The target is agmatine deiminase, an enzyme that converts agmatine to N-carbamoylputrescine. The site on it is mostly loops, with a little helix and strand, and the binder is an 86-residue minibinder that faces it with helices 2 and 3.

Target sequence: MSLARTPAALGYRMPAEWQPHAATWLTWPKDPATWPDRVPAVQEIFLQFIDALTPHERVCLLVDNADVAEDVRQRCHGRAARLEHLQLIPIETVDSWIRDYGPNFLLGPAQQLAFNHWRFNAWGGKYESLMRDASVPARLDELAGVMKFEPGLVLEGGSIDVNGAGTVLTTEQCLLHPNRNPGVTKADLEASLRAYLGVQQVVWLGEGIEGDDTDGHVDDITRFVGPDTIVTAVEDDPSDANHVPLRDNLARLRAARQPDGQPWRIVTLPMCGHVMADDERLPASYANFYIANDVLLAPVYGHANDAAATAILRDLFPTRRVVPILCEPLVWGMGSIHCVTQQQPHSL

Starting binder: FIEPFDFSGSGPEFEKAAEAYLKVLRKQVEKADFDKVEEAELLKAFDQLVQAFKYFGSIGNEESAQQAAKAILKVFNALNKKEAAK

Predicted complex (target, then binder):
Amino acid sequence: MSLARTPAALGYRMPAEWQPHAATWLTWPKDPATWPDRVPAVQEIFLQFIDALTPHERVCLLVDNADVAEDVRQRCHGRAARLEHLQLIPIETVDSWIRDYGPNFLLGPAQQLAFNHWRFNAWGGKYESLMRDASVPARLDELAGVMKFEPGLVLEGGSIDVNGAGTVLTTEQCLLHPNRNPGVTKADLEASLRAYLGVQQVVWLGEGIEGDDTDGHVDDITRFVGPDTIVTAVEDDPSDANHVPLRDNLARLRAARQPDGQPWRIVTLPMCGHVMADDERLPASYANFYIANDVLLAPVYGHANDAAATAILRDLFPTRRVVPILCEPLVWGMGSIHCVTQQQPHSL
Amino acid sequence: FIEPFDFSGSGPEFEKAAEAYLKVLRKQVEKADFDKVEEAELLKAFDQLVQAFKYFGSIGNEESAQQAAKAILKVFNALNKKEAAK
Repeated sequence: MSLARTPAALGYRMPAEWQPHAATWLTWPKDPATWPDRVPAVQEIFLQFIDALTPHERVCLLVDNADVAEDVRQRCHGRAARLEHLQLIPIETVDSWIRDYGPNFLLGPAQQLAFNHWRFNAWGGKYESLMRDASVPARLDELAGVMKFEPGLVLEGGSIDVNGAGTVLTTEQCLLHPNRNPGVTKADLEASLRAYLGVQQVVWLGEGIEGDDTDGHVDDITRFVGPDTIVTAVEDDPSDANHVPLRDNLARLRAARQPDGQPWRIVTLPMCGHVMADDERLPASYANFYIANDVLLAPVYGHANDAAATAILRDLFPTRRVVPILCEPLVWGMGSIHCVTQQQPHSL
Repeated sequence: FIEPFDFSGSGPEFEKAAEAYLKVLRKQVEKADFDKVEEAELLKAFDQLVQAFKYFGSIGNEESAQQAAKAILKVFNALNKKEAAK
């Protein structure tokens, strides 16, 4: 697409996750290949999302068919969920990673809604069957009258985080990986992020955490929590594989400057130790939280650091209710709360 | 399409003039057979609609901004169709 017809050229930008939501988009979990012997436990986690979110915003839940929609409605009976705010959308999907294959919403100068439909190649072709979810944004009738930009590049929503004030966080490991956009330079990627997210600055981190099959998505390590404030994971144990990469990321953030030359305010989060699926380390992180209207969904993993991480998030979001959710079953699928959620901003 | 309008002005009388201009342009877009419109004319209309969109957004005139956005979508799709045909 010509640079003259990009989001930035039209005055669109990606808003910060803490700006008011019209809805949160979810895809009902169902695939036992993703969650072996854990699908019912993951479904219970999604019911907790619905309980926490629907008092404060719409939830648009993708379900494979009308029978699944009815099952979800019945399972919400007697819970805190506000069913008048739950929109069940029959659409066939492969998996639940709507952060990565879903619409990347934008707002125009007078709060007009638009979105980017980035290409999705299942994290570099690692899961061929999941590539069918690339079509989900195009198949949503709810978006039919909404302006769609098609950047023509592979990008997952979990690989970026914006402050709504002109800056995007990302990682070199993911965006520069040869399995995403071969032949595309770092400068070309920066130009595309400026054009399609409406940002002025890209802040590059290095690598993500062990066990992460997304090639180091930023939403597992470092997040904006305000226009000038960043939270980043650290691992203090020098024998842990995450110690060096996370310390490098912290050093990069400390060296980075806001567009006006001021340093970033940086808050650290601890890691949650070794969360294991048999012999494999899962990519569990307290950074994979989701910021919604009046609530923050905070993953916890049954580790001693759960309380400290939750307390840090409460201090950072004093007007929100922080809802800790036990995510060990969810992270068996190689992602946590942020990876399965997609915000739609409030729009006209 | 109508001759270009300069959206660099300000004030209530300028706003009325800008609204009147947008009304004419968006009706022309609504009635157009885009297959018969030259790409250069579509690009000119697109540029004018984007200027209107940014102007009305900047002054908080949400109704006019939404009208411009709807017309932008139609011209945007027409331009993409012409590019795909090349």

Nothing here is measured: the structures are predicted, and each effect on binding reflects how a model rates the interface. Every mutant is built on, and compared with, the current lead, which at first is the starting binder.

F53V changes a helix 2 phenylalanine that rests against target Y12, P109 and Q112. The mutant is far inferior by the score and is set aside. The model cannot place it reliably, so there are no new contacts to show what goes wrong with valine.

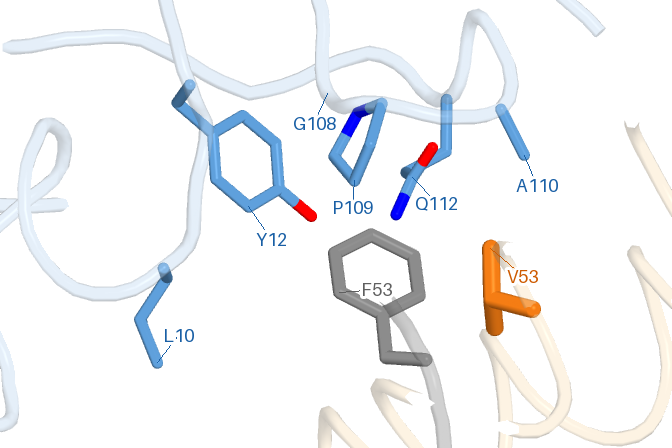
F53V, with the old side chain in gray, the new one in orange and target residues, including Y12, P109 and Q112, in blue. Here and below, any dashes link polar atoms that lie close in one sampled model; the description keeps to bonds found in a majority of the models.

A65G removes a helix 3 methyl group that grazes target A110 and Q112. This is expected to enhance affinity, and the mutant becomes the current lead. G65 only brushes A110, while binder Q66 now meets target L348 and binder A69 meets target Q112. The salt bridge from binder E83 to target R5 is lost. Removing the methyl may let the helix settle closer, enough to outweigh the usual cost of glycine in a helix.

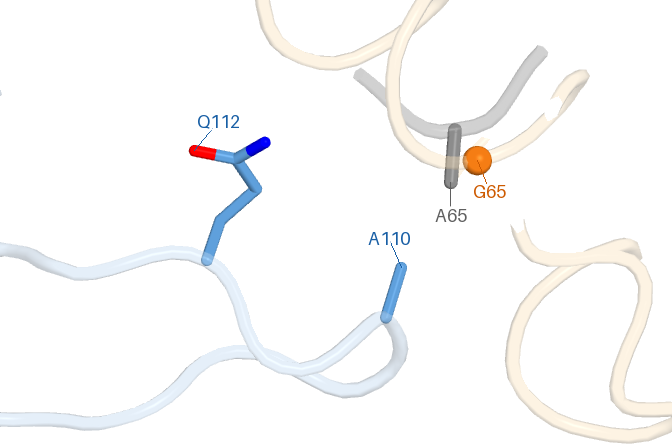
A65G beside target A110 and Q112.

E62I replaces a helix 3 glutamate that lies against target L348. By the model, binding is about as likely as before, so the current lead stays. Isoleucine touches target A110 instead, which looks like an even trade of one contact for another.

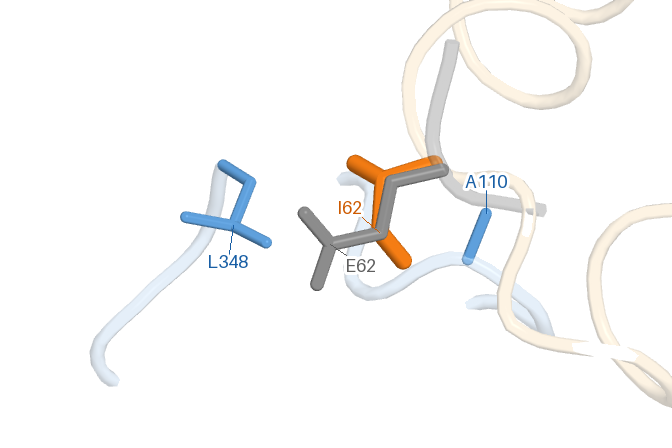
E62I with target A110 and L348.

L79K alters a helix 3 leucine in light contact with target R5. It is expected to reduce affinity sharply and is dropped. No dependable complex emerges, but a positive charge placed next to an arginine is a plausible cause.

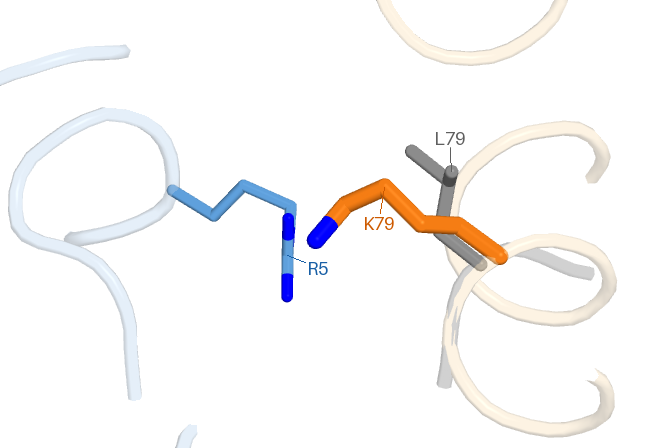
L79K laid onto the earlier design's pose, near target R5.

Q66W swaps the helix 3 glutamine that sits against target Q112 and L348 for tryptophan. The model finds this mutant much less likely to bind, and Q66 is kept. Its placement is uncertain; the rigid indole may be too bulky for a space that suits a slim, polar side chain.

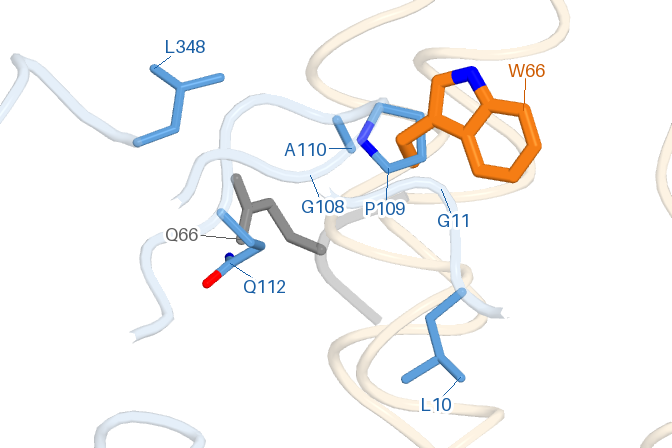
Q66W overlaid on the earlier pose, with target A110, Q112 and L348.

F53W enlarges the binder ring that contacts target Y12, P109 and Q112. By the score, the result is far inferior to the current lead. The model settles on no clear arrangement, and one possibility is that these target residues leave no room for a larger ring.

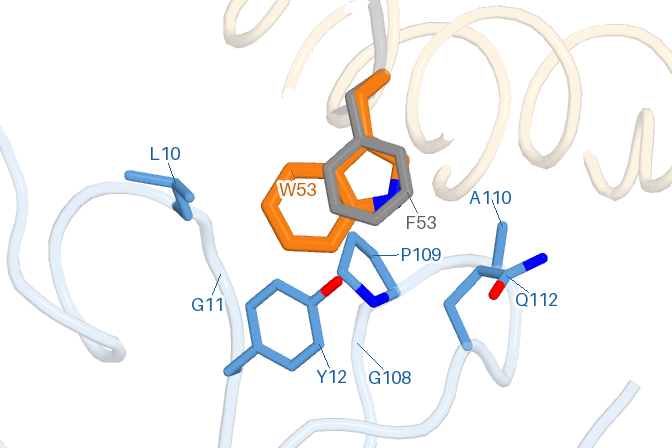
F53W overlaid on the earlier pose, among target Y12, P109 and Q112.

F53Y adds a hydroxyl to that same ring, next to target Y12, P109 and Q112. A large reduction in affinity is expected, so the substitution is not kept. There is again no trustworthy geometry. As with tryptophan, reaching farther than phenylalanine may crowd the site.

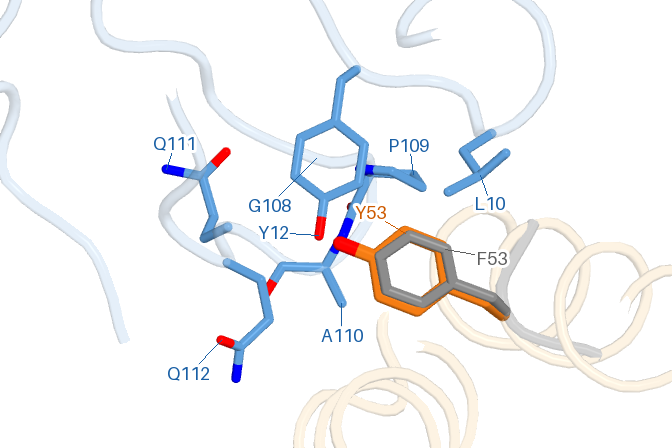
F53Y superimposed on the earlier pose, with target Y12, P109 and Q112.

K54Q changes a helix 2 lysine that hydrogen bonds to the backbone of target A9 and lies along target L10. This mutant is much less likely to bind, by the model, and lysine stays. No reliable contacts are available. Glutamine can donate a hydrogen bond, but it is shorter and neutral, and may engage that backbone poorly.

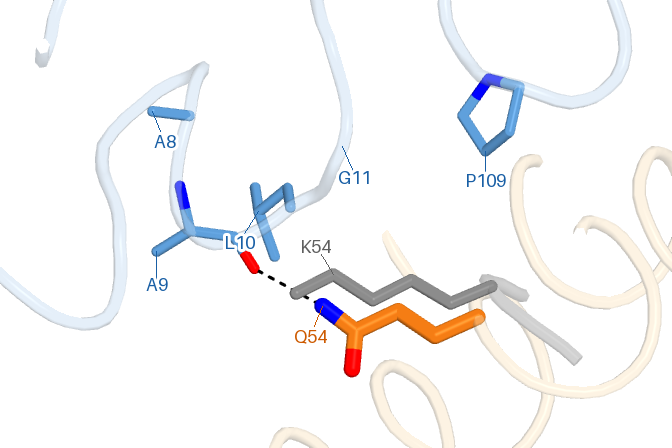
K54Q near target A9, L10 and P109.

F76H substitutes a helix 3 phenylalanine nestled among target M1, R5, M147 and F149. It is inferior by the score and is not carried forward. Histidine still touches M1 and M147, and hydrogen bonds to R5 and the backbone of target K148, but it loses F149. Target R5 also gains a hydrogen bond from binder N80 and a salt bridge with binder E83, while binder Q66 and A69 leave target Q112. The added polar bonds apparently do not repay the lost packing.

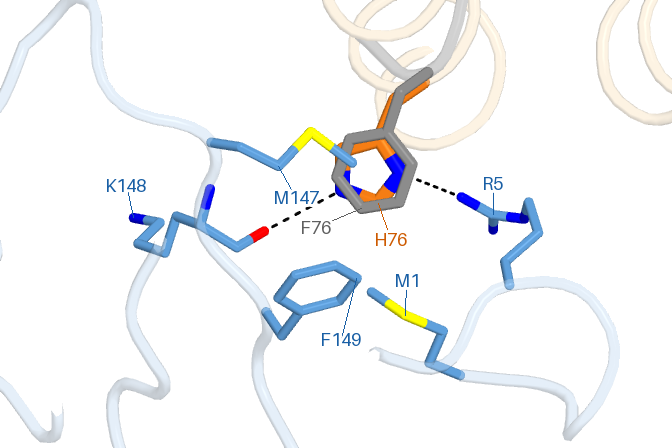
F76H among target M1, R5, M147, K148 and F149.

L73V shortens a helix 3 leucine that leans on target M147. Affinity is expected to fall steeply, leaving the current lead in place. The model gives no firm binding mode. Valine may fail to reach the methionine, and its branching near the backbone also suits a helix less well.

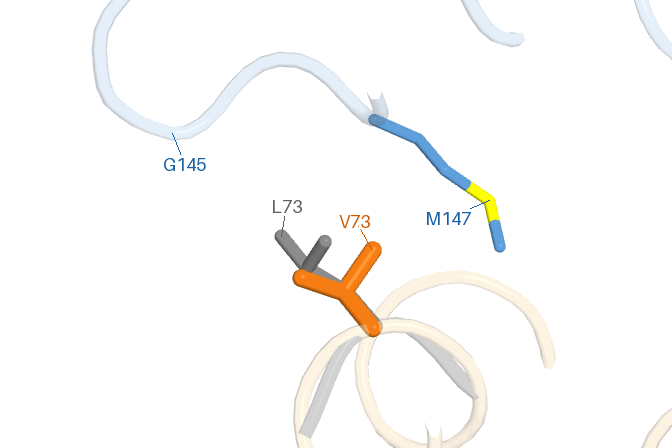
L73V laid onto the earlier pose, beside target G145 and M147.

F46Q puts an amide in place of a helix 2 ring that contacts target R5 and L10. The score marks it as far inferior, and F46 is retained. With the complex unresolved, the likely reason is a loss of nonpolar cover for the leucine and for the arginine's hydrocarbon stem.

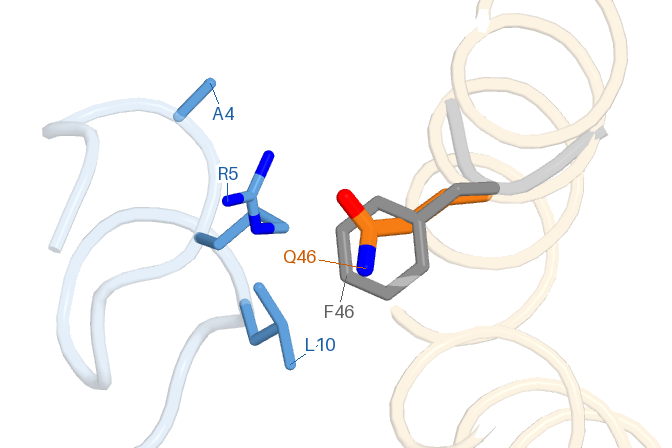
F46Q overlaid on the earlier pose, with target A4, R5 and L10.

K54L puts leucine where the binder's lysine bonds to the target A9 backbone and touches L10. Binding is much less likely, by the model, so this is discarded. Leucine only skims target A9, L10, G11 and P109, and binder Q66 loses target Q112 and L348. Together with K54Q, this suggests the position needs lysine's combination of reach and a charged donor tip.

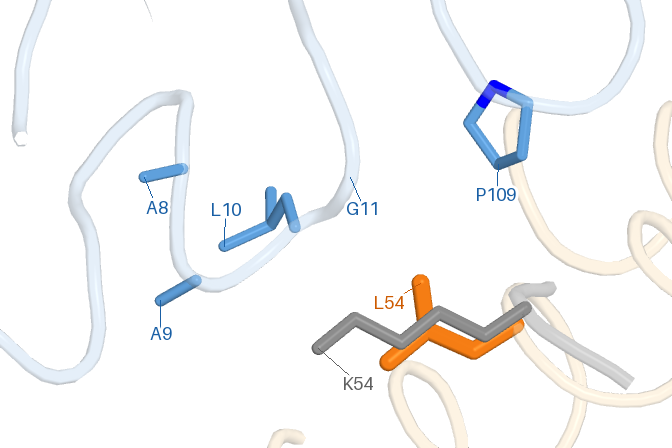
K54L with target A9, L10, G11 and P109.

G65Y installs a large ring at the binder glycine that just brushes target A110. It is expected to reduce affinity greatly, and glycine remains. The mutant cannot be positioned with confidence. Glycine ranks above alanine and far above tyrosine here, consistent with helix 3 passing very close to the target loop.

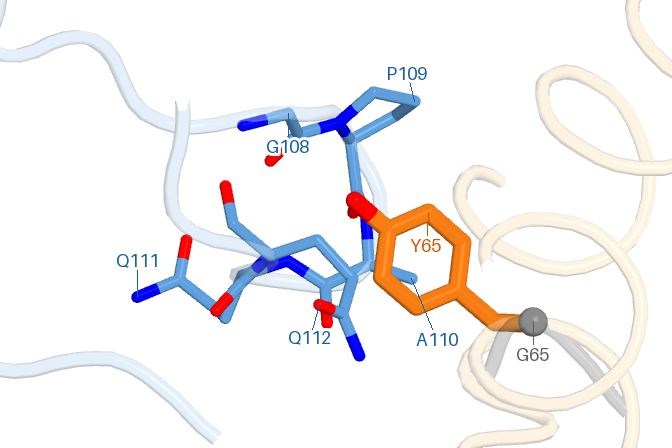
G65Y superimposed on the earlier pose, along target G108 through Q112.

E62Y exchanges the binder glutamate touching target L348 for tyrosine. This mutant is superior by the score, making A65G+E62Y the current lead. Tyrosine keeps L348 and adds target A110 and Q111. Its broad ring seems to span a surface that glutamate and isoleucine each cover only in part.

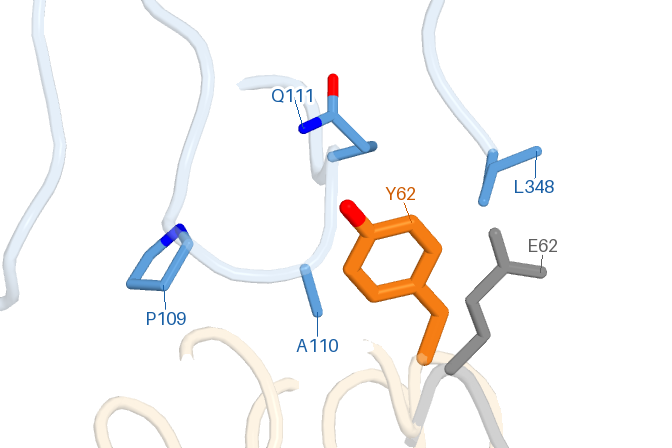
E62Y with target A110, Q111 and L348.

G57A adds a methyl to a helix 2 glycine that lightly touches target P109 and A110. The model rates it much less likely to bind, and it is left behind. Alanine makes fuller contact with both residues, but binder I72 loses target M147. The methyl may act as a wedge that shifts the rest of the interface.

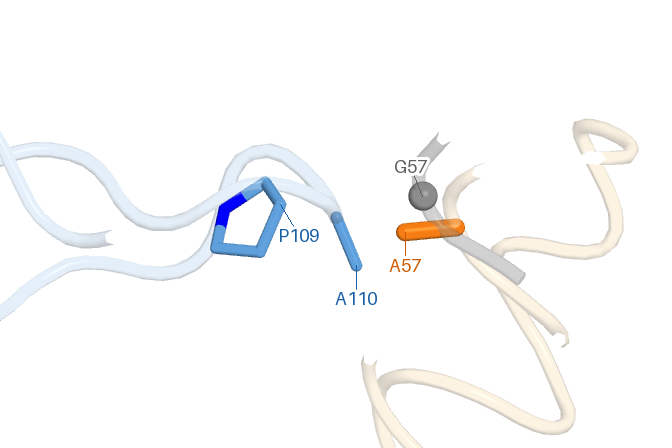
G57A facing target P109 and A110.

F53T replaces the binder phenylalanine, which now contacts target Y12, P109, A110 and Q112. The mutant is more likely to bind, by the model, and takes over as the current lead. Threonine makes only glancing contact with target L10, P109, A110 and Q112, while binder K54 comes to rest on P109. A smaller residue may let its neighbor approach, but size alone cannot be the answer, since the similarly shaped valine fares so badly. Either the hydroxyl or the A65G+E62Y background, which the valine mutant lacks, could matter; the contacts do not settle it.

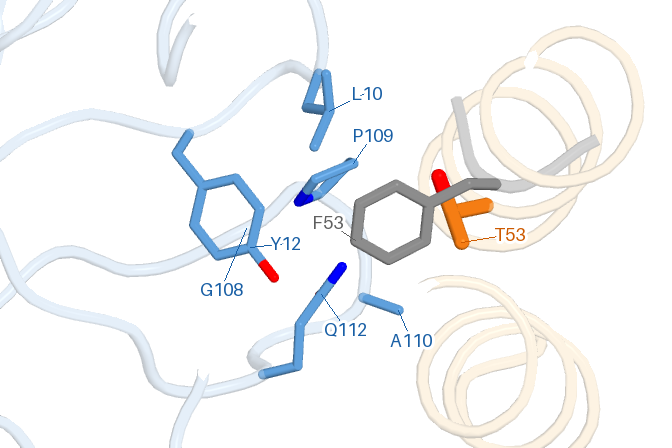
F53T among target L10, Y12, P109, A110 and Q112.

G57A is now made with T53 present, at a glycine that still grazes target P109 and A110. It is far inferior by the score, and the current lead stands. Alanine presses on both residues, binder Q66 gains a hydrogen bond to the target Q111 backbone, and binder E83 pairs with target R5. However, binder K54, Y62 and I72 lose target P109, Q111 and M147, respectively. Losing the I72 contact in both backgrounds supports the idea that this methyl disturbs how the binder sits.

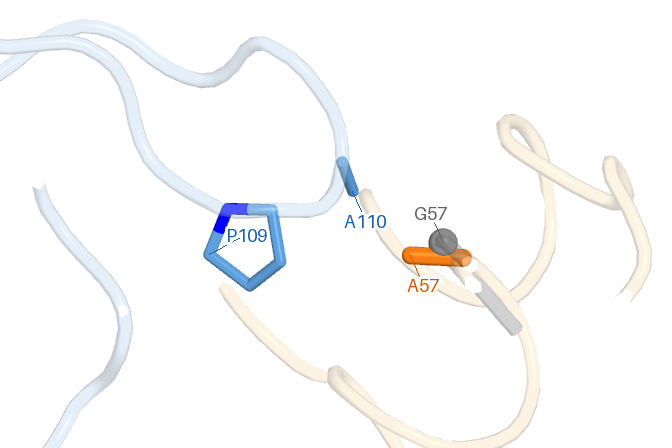
G57A in the T53 background, beside target P109 and A110.

The best design overall is F53T+E62Y+A65G. It is far superior to the starting binder by the score, and its interface is predicted with confidence.

Final binder: FIEPFDFSGSGPEFEKAAEAYLKVLRKQVEKADFDKVEEAELLKAFDQLVQATKYFGSIGNYESGQQAAKAILKVFNALNKKEAAK

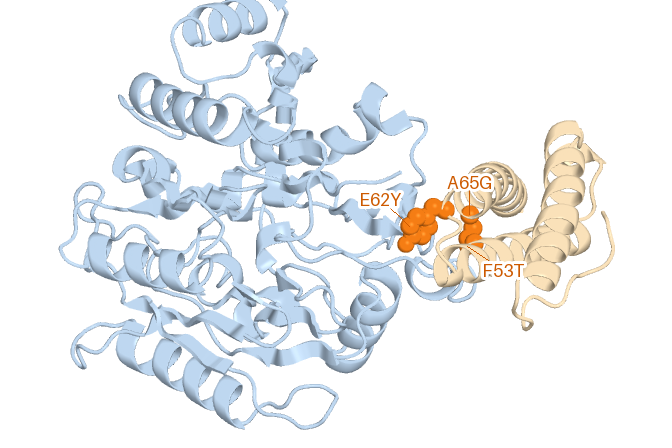
The whole final complex, with the target pale blue, the binder pale orange and the side chains that differ from the start as orange spheres.

For this target, the predictions favor a nonpolar face on the binder: F46 against target R5 and L10, V50 on L10, I72 and L73 on target M147, and F76 among target M1, R5, M147 and F149. Phenylalanine at 46 and 76 and leucine at 73 each beat the alternative tried, while the case for V50 and I72 rests on modelled contacts. The favored polar residues bond to the target's backbone, with binder K54 reaching A9 and binder Q66 reaching A110 and L348 in the final complex. Tyrosine is preferred at binder position 62, where it bridges target A110, Q111 and L348.

Where the binder passes target P109 and A110, the predictions favor little bulk: glycine at 57 and 65 and, at least alongside Y62 and G65, threonine at 53. They disfavor larger rings at 53, tryptophan at 66, polar replacements for F46 or F76, and lysine at 79 beside target R5. An extra hydrogen bond or salt bridge is a poor trade in these models when it comes with lost packing elsewhere.